# Designing a minibinder against a SnoaL-like domain

The target is a SnoaL-like domain-containing protein from Pseudomonadota.

Target sequence: MPRFARLFDSAEDIVEAFREALKLRDADGALRLWLDEDSITCVLPDGQRLIGHEQLRQAFLQLLEEQPVLVDAIETSSHASMAVSIFDVTEALRFGGDRVEADLYVHTTYVLMQNHEGWRLAHIHCSPANAVQVAAVAAAPGQALH

Starting binder sequence: MLSREELQELLLEIISFLKEDFADYFLPHTLDRYREKVKNGDMDPAIVSVIFYFFKIMMRLAQQ

Backbone model:
């Protein structure tokens, strides 16, 4: 791993490292960016809700079994307080490394907590996004449509 | 176990379903690219797994 999570890396750096791990098909590297706690959770676009390291590990192995997943942020909103950072991101996913075109739009929430080792992932929620909603967000950041 | 021809026909049916009811969840031309790959017999495990994953995502969304 060209960049192991350093003690003082920002929460943004952890999210980018997670995306890089998916690009590299590095399921164990992706998991190492999470809190060392059984209460971590992840919701995948297909509605699977994963709880704890073993479920996350198996899901990441399965997700990356045949191809990498490449994630491009389109729009990010962030909130931070003391030891918690939240990124609300509109993202494009690409399944496979040989193309430049993305496949799917998603809305992803990243929740990170800071501990003695630095920032770590506590929760990710990823759901499919509608292209009309994505276009509206890109045109007027910070303003929701009715 | 499905024959190659049966798998091809199933994948094309899945793509048609996705185009008909869920096109707005994909970037432009994504489903047409997968349709062309399958029509041309390009059905390696990566392509097959992604098409089934798209189907699983949209079927879950439709059940909510």
């Amino acid at each position: 791993m060209p960049r192991f999570a350093r003690l003082f890396d920002s929460a943004e750096d952890i999210v980018e490292a997670f995306r890089e791990a998916l690009k590299l098909r590095d399921a164990d590297g992706a998991l190492r960016l999470w809190l060392d706690e059984d209460s971590i959770t992840c919701v995948l676009p297909d509605g699977q809700r994963l709880i704890g390291h073993e479920q996350l590990r198996q899901a990441f192995l399965q997700l990356l079994e045949e191809q990498p997943v490449l994630v491009d942020a389109i729009e990010t909103s962030s909130h931070a307080s003391m030891a918690v950072s939240i990124f609300d991101v509109t993202e494009a996913l690409r399944f496979g490394g040989d193309r430049v075109e993305a496949d799917l739009y998603v809305h992803t929430t990243y929740v990170l907590m800071q501990n003695h080792e630095g920032w770590r992932l506590a929760h990710i929620h990823c759901s499919p996004a509608n292209a009309v909603q994505v276009a509206a967000v890109a045109a007027a950041p910070g303003q929701a449509l009715h | 176990m499905l024959s190659r021809e049966e798998l091809q026909e199933l994948l094309l049916e899945i793509i048609s379903f996705l185009k008909e009811d869920f096109a707005d969840y994909f970037l432009p031309h994504t489903l047409d690219r997968y349709r062309e790959k399958v029509k041309n017999g390009d059905m390696d495990p990566a392509i097959v797994s992604v098409i089934f994953y798209f189907f699983k995502i949209m079927m879950r969304l439709a059940q909510q």

Every structure and binding outcome here is computed rather than measured.

## Helix 2 and the target's charged loop

Round 1 makes p.Arg33Tyr in helix 2 of the binder. Arg33 lies against target Glu101 and forms a salt bridge with target Asp103, close to the positive charge of target Arg99. The modeled complex suggests that the mutation tightens binding, and the variant replaces the starting design as the running best.

Tyr33 rests on target Arg99, and binder Tyr34 now hydrogen-bonds to target Asp103, although the preceding binder loop loses backbone hydrogen bonds. Trading charge repulsion for an aromatic ring against arginine probably outweighs the losses.

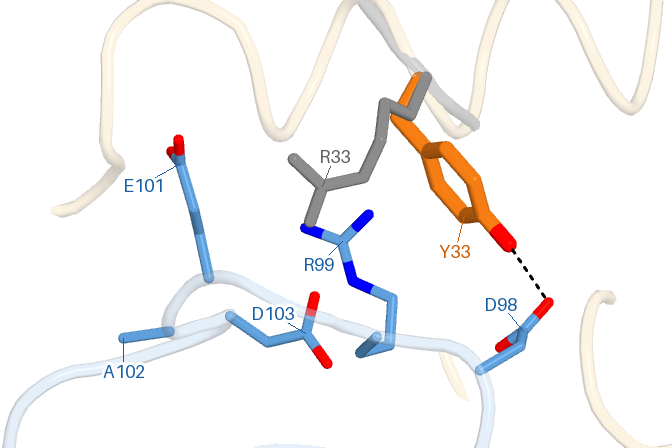
The p.Arg33Tyr site, with the old side chain in gray, the new one in orange, and target residues including Arg99, Glu101 and Asp103 in blue. Throughout, dashed lines are the polar contacts of just the one model drawn; only those that persist from model to model count as bonds in the text.

Round 2 tries p.Tyr34Arg, replacing the tyrosine that touches and hydrogen-bonds to target Asp103. Built from the running best, the variant is predicted to be by far the weaker binder. Arginine could in principle pair with the aspartate, but no reliable pose emerges, so the cause cannot be read from contacts.

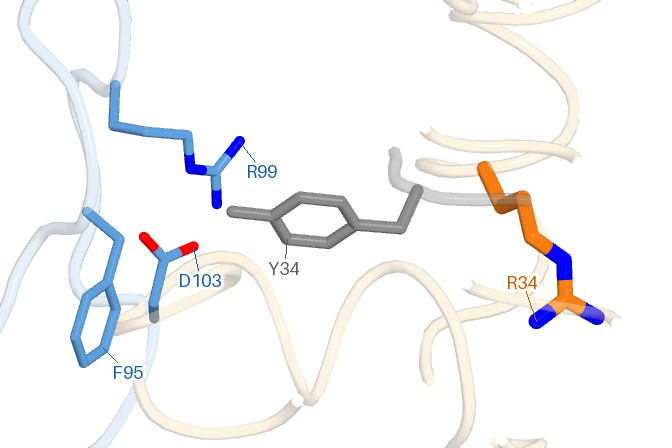
The p.Tyr34Arg variant laid onto the earlier design's pose, beside target Phe95, Arg99 and Asp103.

## Helix 3 and target Asp46

Round 3 combines p.Ala46Gly, p.Lys56Arg and p.Arg60Glu in helix 3. Binder Ala46 touches target Glu66, Lys56 forms a salt bridge with target Asp46, and Arg60 lies over target Asp46 and Gly47, hydrogen-bonding to the latter's backbone. By the model's reckoning, the variant is a stronger binder than the running best, and all three mutations are carried forward.

Binder Gly46 only grazes the target, Arg56 keeps the salt bridge, and Glu60 covers the same residues as the arginine did. These contacts do not explain the gain, and this round alone cannot apportion the credit.

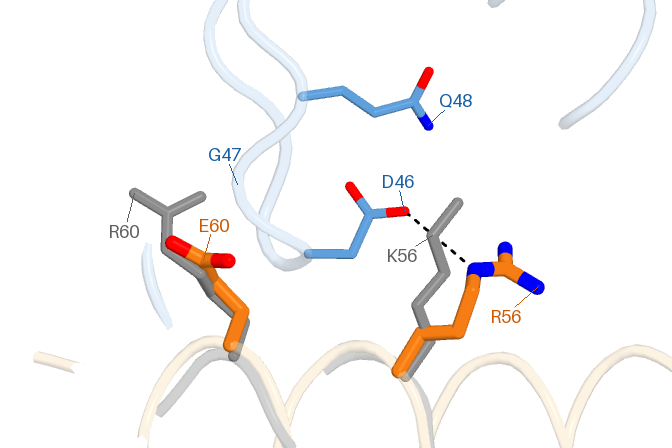
The p.Arg60Glu and p.Lys56Arg sites, with target Asp46, Gly47 and Gln48.

## The binder loop and the helical contacts

Round 4 makes p.Tyr25Trp in the loop before helix 2, where the tyrosine leans on target Ala129 and Asn130. Predicted binding comes out about equal to the running best, which stays in place. The larger ring also reaches target Pro128, and binder Asp24 picks up target Val132, but binder Leu61 loses its own contact with that proline. The changes may simply cancel.

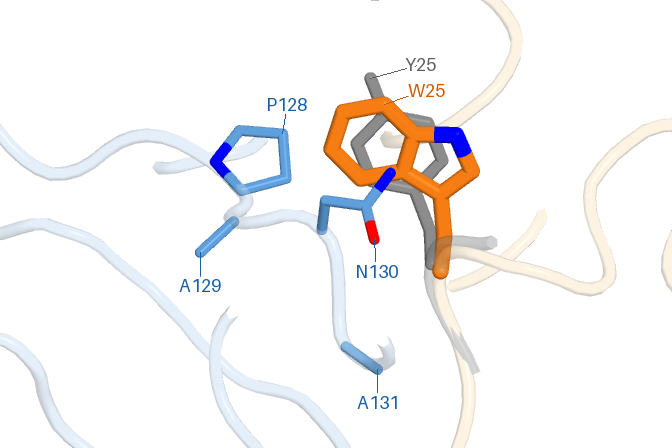
The p.Tyr25Trp site, with target Pro128, Ala129, Asn130 and Ala131.

Round 5 brings together p.Asp24Trp, p.Thr30Arg and p.Arg56Gln. Binder Asp24 shares a backbone hydrogen bond with target Ala131, Thr30 bonds to the backbone of target Ala102 and touches target Asp103, and Arg56 pairs with target Asp46. The modeled complex suggests that this set greatly loosens binding versus the running best.

Trp24 preserves the backbone bond. Arg30 gains a salt bridge to target Asp103 but loses the threonine's hydrogen bond and approaches target Arg99, while Gln56 gives up the ion pair. Either the renewed repulsion or the lost bonds could be responsible.

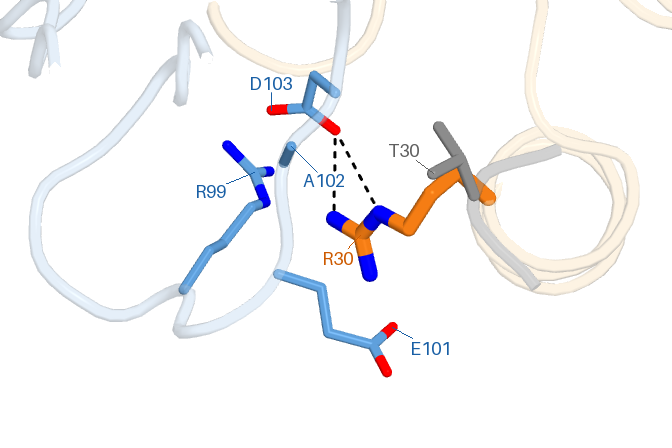
The p.Thr30Arg site, with target Arg99, Glu101, Ala102 and Asp103.

Round 6 tests p.Ile57Phe in helix 3, where the isoleucine nestles among target Pro45, Asp46 and Pro128. Set against the running best, this is a much weaker binder in the prediction. The model cannot place it with confidence; plausibly, a site that accommodates a branched aliphatic group has no room for a phenyl ring.

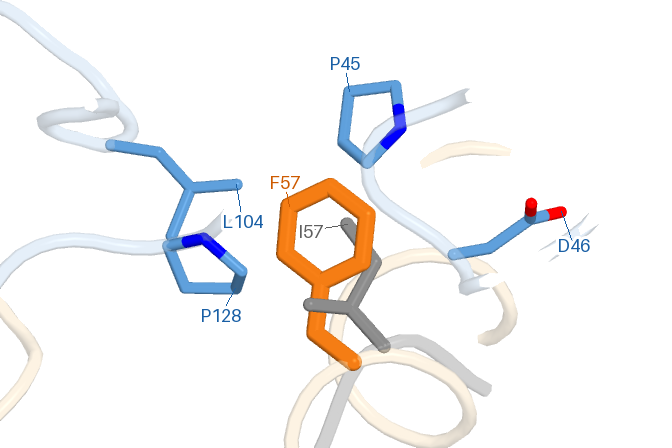
The p.Ile57Phe site, with target Pro45, Asp46, Leu104 and Pro128.

## Around target Phe95 and Asp103

Round 7 combines p.Tyr33Trp, p.Tyr34Lys and p.Gly46Gln. Binder Tyr33 rests on target Arg99, Tyr34 bonds to target Asp103, and Gly46 skims target Glu66 and Gln67. By the model's reckoning, the variant binds far more weakly than the running best, and its pose is uncertain. Putting a cation at position 34 echoes round 2, though the other mutations may contribute.

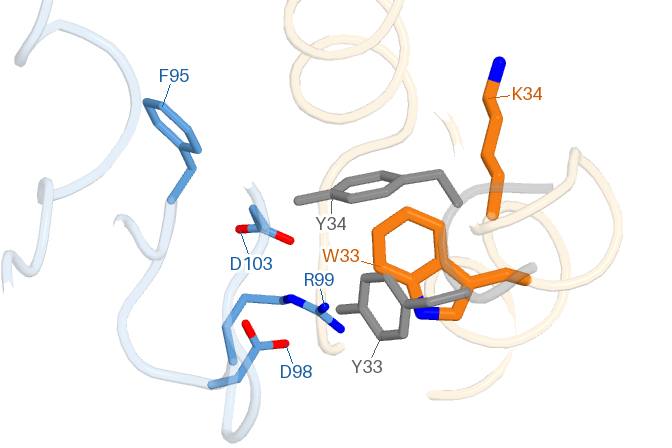
The p.Tyr34Lys and p.Tyr33Trp sites laid onto the earlier design's pose, with target Phe95, Asp98, Arg99 and Asp103.

Round 8 returns to p.Tyr34Arg, now with the helix 3 mutations present and the tyrosine still bonded to target Asp103. Computed binding comes out far weaker than for the running best, again without a trustworthy pose. A complementary charge seems to be no substitute for the tyrosine's ring and hydroxyl, perhaps because target Arg99 is also nearby.

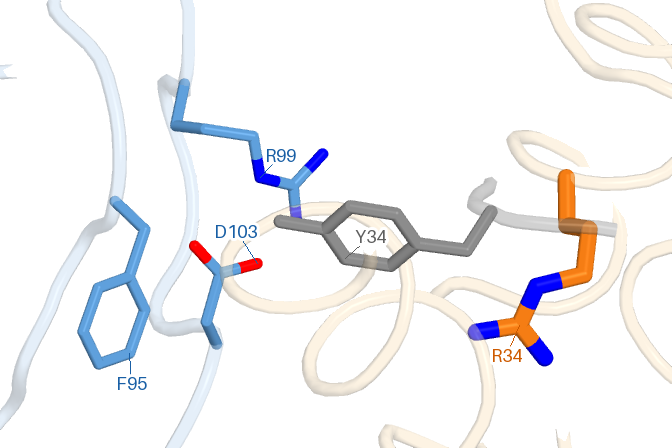
The p.Tyr34Arg variant superposed on the earlier design's pose, with target Phe95, Arg99 and Asp103.

Round 9 makes p.Phe54Lys in helix 3, where the ring sits against target Phe95 and Asp103. The modeled complex suggests much looser binding than for the running best. Lys54 forms both a salt bridge with target Asp103 and a hydrogen bond to its backbone, and binder Thr30 and Tyr34 add hydrogen bonds too. However, position 54 no longer touches target Phe95. The new polar contacts probably cannot repay the lost aromatic packing and the cost of stripping water from a lysine.

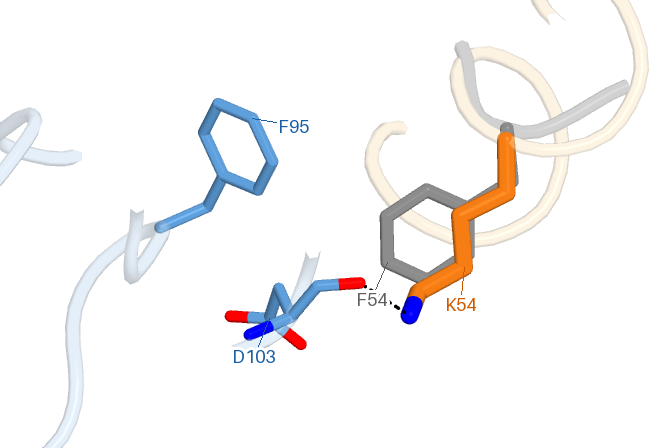
The p.Phe54Lys site, with target Phe95 and Asp103.

## The flanks of the interface

Round 10 applies p.Glu60Arg, restoring the starting residue where the glutamate lies over target Asp46 and Gly47. The variant is predicted to be much weaker than the running best from which it is built. Arg60 touches the same residues, and binder Leu27 adds a contact with target Ala102, so the contacts offer no explanation. The reversal does suggest that Glu60 contributes to the gain in round 3, even though the neighboring aspartate would lead one to expect the opposite.

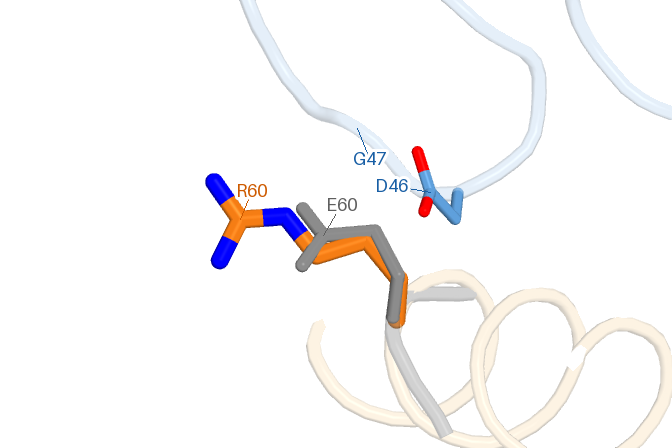
The p.Glu60Arg site, with target Asp46 and Gly47.

Round 11 introduces p.Ala23Glu in the binder loop, where the alanine just brushes target Val132. By the model's reckoning, this is a weaker binder than the running best. Glu23 finds no stable partner. Binder Phe26, Leu27 and Thr30 gain contacts with target Asp103 or Leu104, while binder Tyr34 loses its hold on that aspartate, so the cost may be indirect.

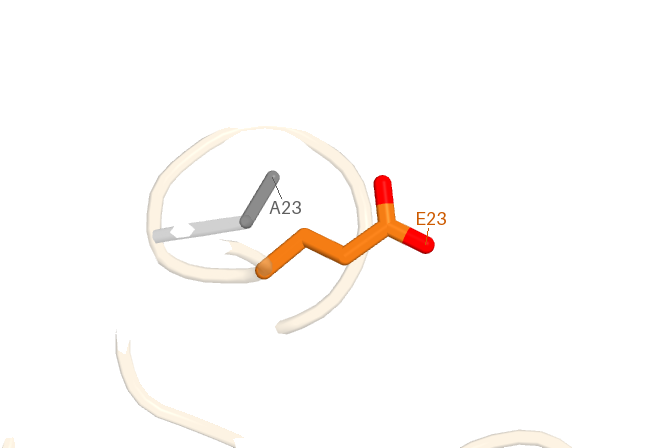
The p.Ala23Glu site, with no target residue close enough to be drawn.

## Side-chain packing across the interface

Round 12 combines p.Tyr25Arg, p.Phe54Tyr and p.Ile57Leu. Binder Tyr25 contacts target Ala129 and Asn130, Phe54 meets target Phe95 and Asp103, and Ile57 sits among target Pro45, Asp46 and Pro128. Predicted binding comes out far weaker than for the running best, and the complex has no dependable geometry. With three packing residues altered together, none can be singled out.

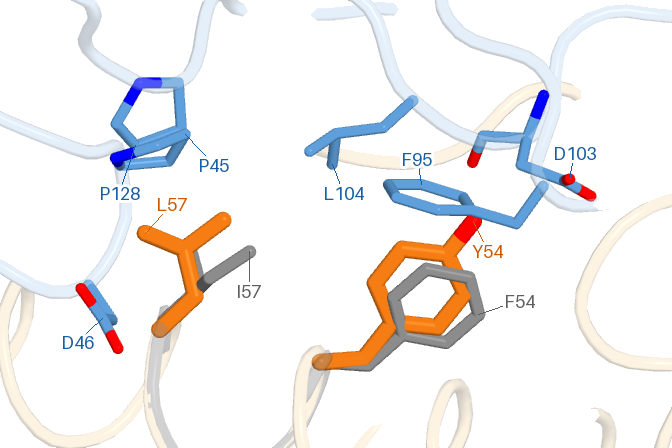
The p.Ile57Leu and p.Phe54Tyr sites laid onto the earlier design's pose, with target residues including Pro45, Phe95, Asp103 and Pro128.

Round 13 makes p.His29Gly, p.Val50Thr and p.Glu60Arg. Binder His29 hydrogen-bonds to target Glu101, Val50 touches target Phe95, and Glu60 covers target Asp46 and Gly47. The modeled complex suggests that the combination loosens binding versus the running best.

Gly29 loses the hydrogen bond, while Thr50 and Arg60 keep their predecessors' neighbors. The drop is smaller than with p.Glu60Arg alone, perhaps cushioned by new loop contacts, including a backbone bond between binder Leu27 and target Asp103.

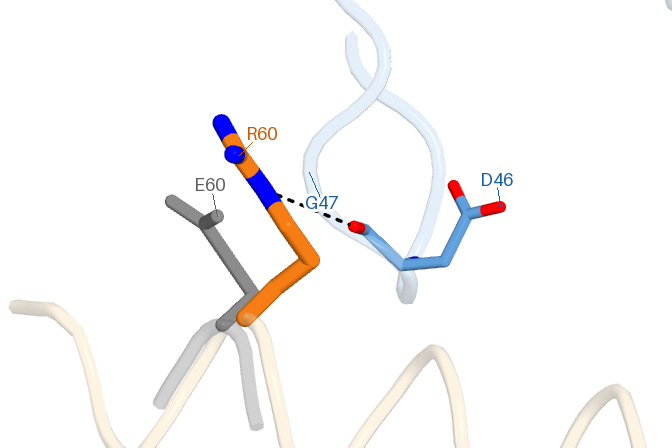
Close-up of p.Glu60Arg beside target Asp46 and Gly47.

Round 14 tries p.Tyr25Thr, replacing the ring that lies on target Ala129 and Asn130. Compared with the running best, the variant is expected to be the weaker binder. Thr25 makes only glancing contacts, although binder Phe26 gains one with target Leu104. Since tryptophan is tolerated here, this surface appears to suit a broad aromatic side chain.

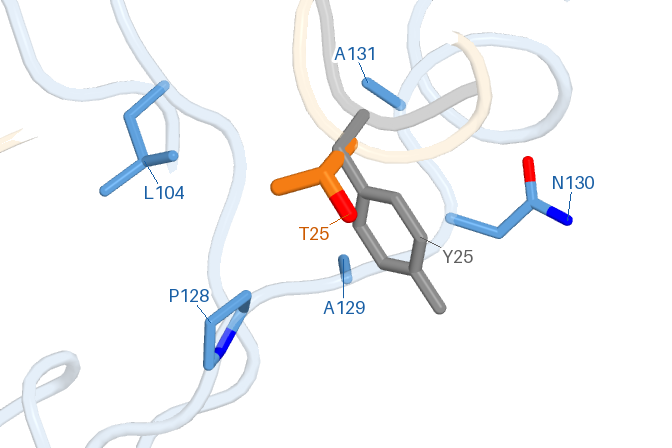
The p.Tyr25Thr site, with target Leu104 and Pro128 through Ala131.

Round 15 makes p.Tyr34Trp at the tyrosine that bonds to target Asp103. The model rates the variant a far weaker binder than the running best and settles on no convincing pose. Aromatic character alone seems insufficient. Taken with the arginine and lysine variants, this points to a need for tyrosine's particular shape and hydroxyl.

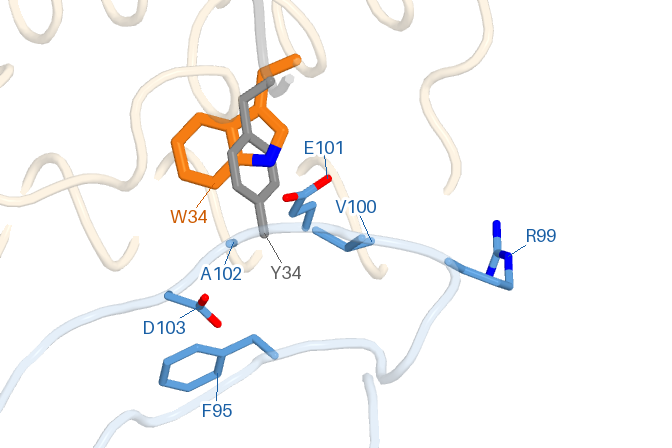
The p.Tyr34Trp site, with target Phe95 and Arg99 through Asp103.

## The target's Asp103 strand and Glu66 loop

Round 16 introduces p.Leu27Pro in the binder loop, where the leucine touches target Tyr105. Modeled binding comes out stronger than for the running best, and this variant takes its place.

Pro27 lies along target Ala102, Asp103, Leu104 and Tyr105. Binder Phe26 reaches target Leu104, and Thr30 bonds to the backbone of target Asp103, although binder Phe54 loses contact with that aspartate. Proline has no backbone NH to donate, but its ring restricts the chain and probably holds the loop in a shape that fits the strand.

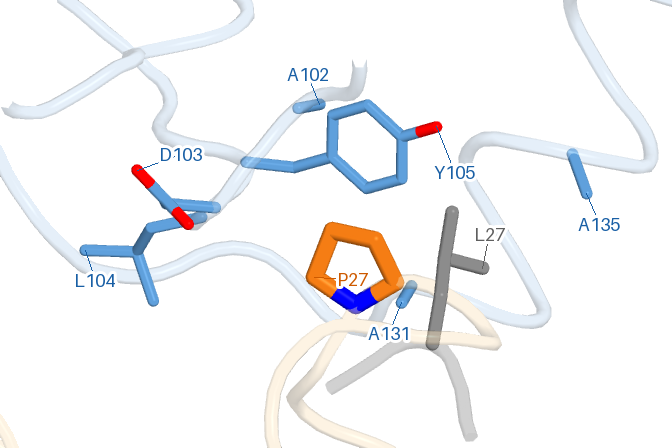
The p.Leu27Pro site, with target residues including Ala102, Asp103, Leu104 and Tyr105.

Round 17 tests p.Gly46Tyr in helix 3, where the glycine lightly contacts target Glu66 and Gln67. The modeled complex suggests looser binding than for the running best. Tyr46 makes fuller contact with both residues, so the contacts alone do not account for the loss. Covering these polar side chains with a bulky ring may cost more than it returns.

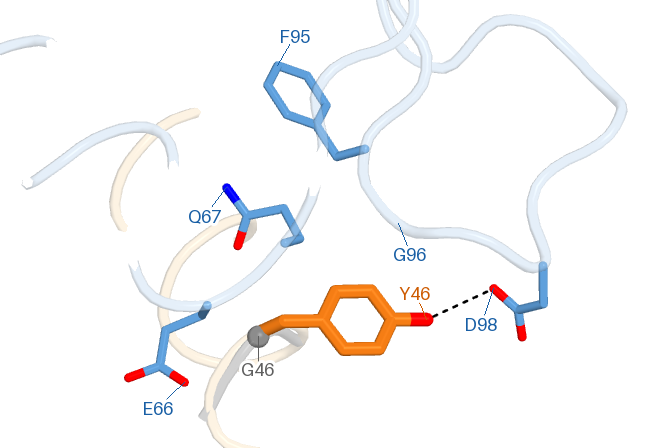
The p.Gly46Tyr site, with target residues including Glu66, Gln67 and Phe95.

Round 18 makes p.Pro27Ala, replacing the ring that spans target Ala102 through Tyr105. Built from the running best, the variant is predicted to be much the weaker binder. Ala27 gains a backbone hydrogen bond with target Asp103 but packs only against target Ala102 and Tyr105. Binder His29 and Tyr34 also lose their hydrogen bonds to the target, which supports the idea that proline organizes this whole stretch.

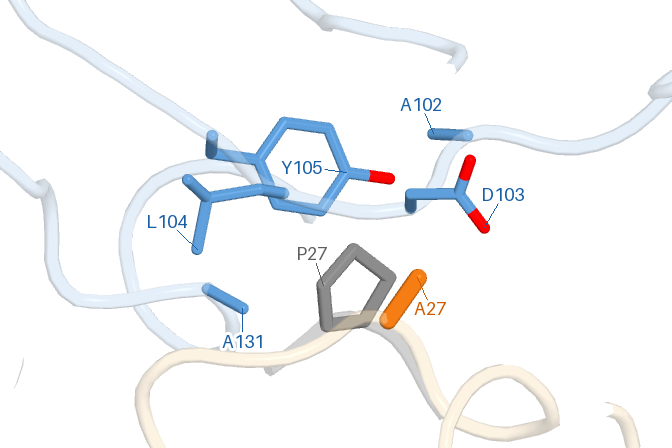
The p.Pro27Ala site, with target Ala102 through Tyr105 and Ala131.

## The interface as a whole

The best design overall comes from round 16 and carries p.Leu27Pro, p.Arg33Tyr, p.Ala46Gly, p.Lys56Arg and p.Arg60Glu. It is predicted to bind far more strongly than the starting design, and its interface is modeled with confidence.

Final binder sequence: MLSREELQELLLEIISFLKEDFADYFPPHTLDYYREKVKNGDMDPGIVSVIFYFFRIMMELAQQ

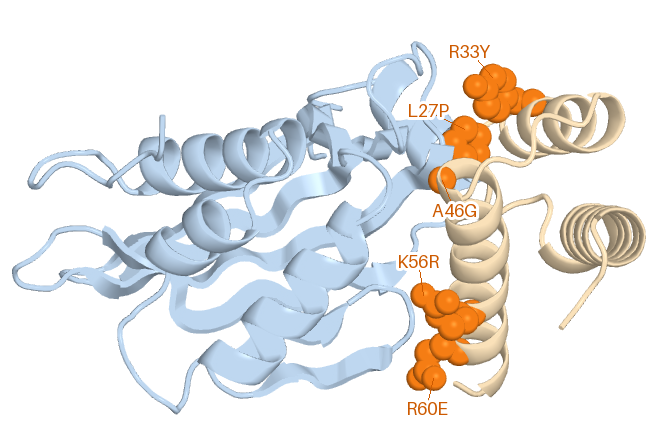
The whole final complex, with the target in pale blue, the binder in pale orange, and side chains that differ from the start as orange spheres.

In the binder loop, the predictions favor an aromatic residue at position 25 over target Ala129 and Asn130, and proline at 27 against the target strand. Binder His29 and Thr30 supply hydrogen bonds to target Glu101 through Asp103, though neither is tested alone. In helix 2, the preference is for tyrosine at 33 against target Arg99, and especially at 34 against target Asp103.

In helix 3, the favored design sets Val50, Tyr53 and Phe54 against target Phe95, and Ile57 and Leu61 against target Pro128, with the clearest evidence for phenylalanine at 54 and a compact hydrophobic side chain at 57. Near target Asp46, it keeps a salt bridge from binder position 56, yet prefers glutamate to arginine at 60.

The predictions argue against positive charge at binder positions 33, 34, 54 and 60, and possibly 30, against glutamate at 23, and against extra bulk at 34, 46 and 57. They favor preserving close packing and loop shape over adding a salt bridge or hydrogen bond at their expense.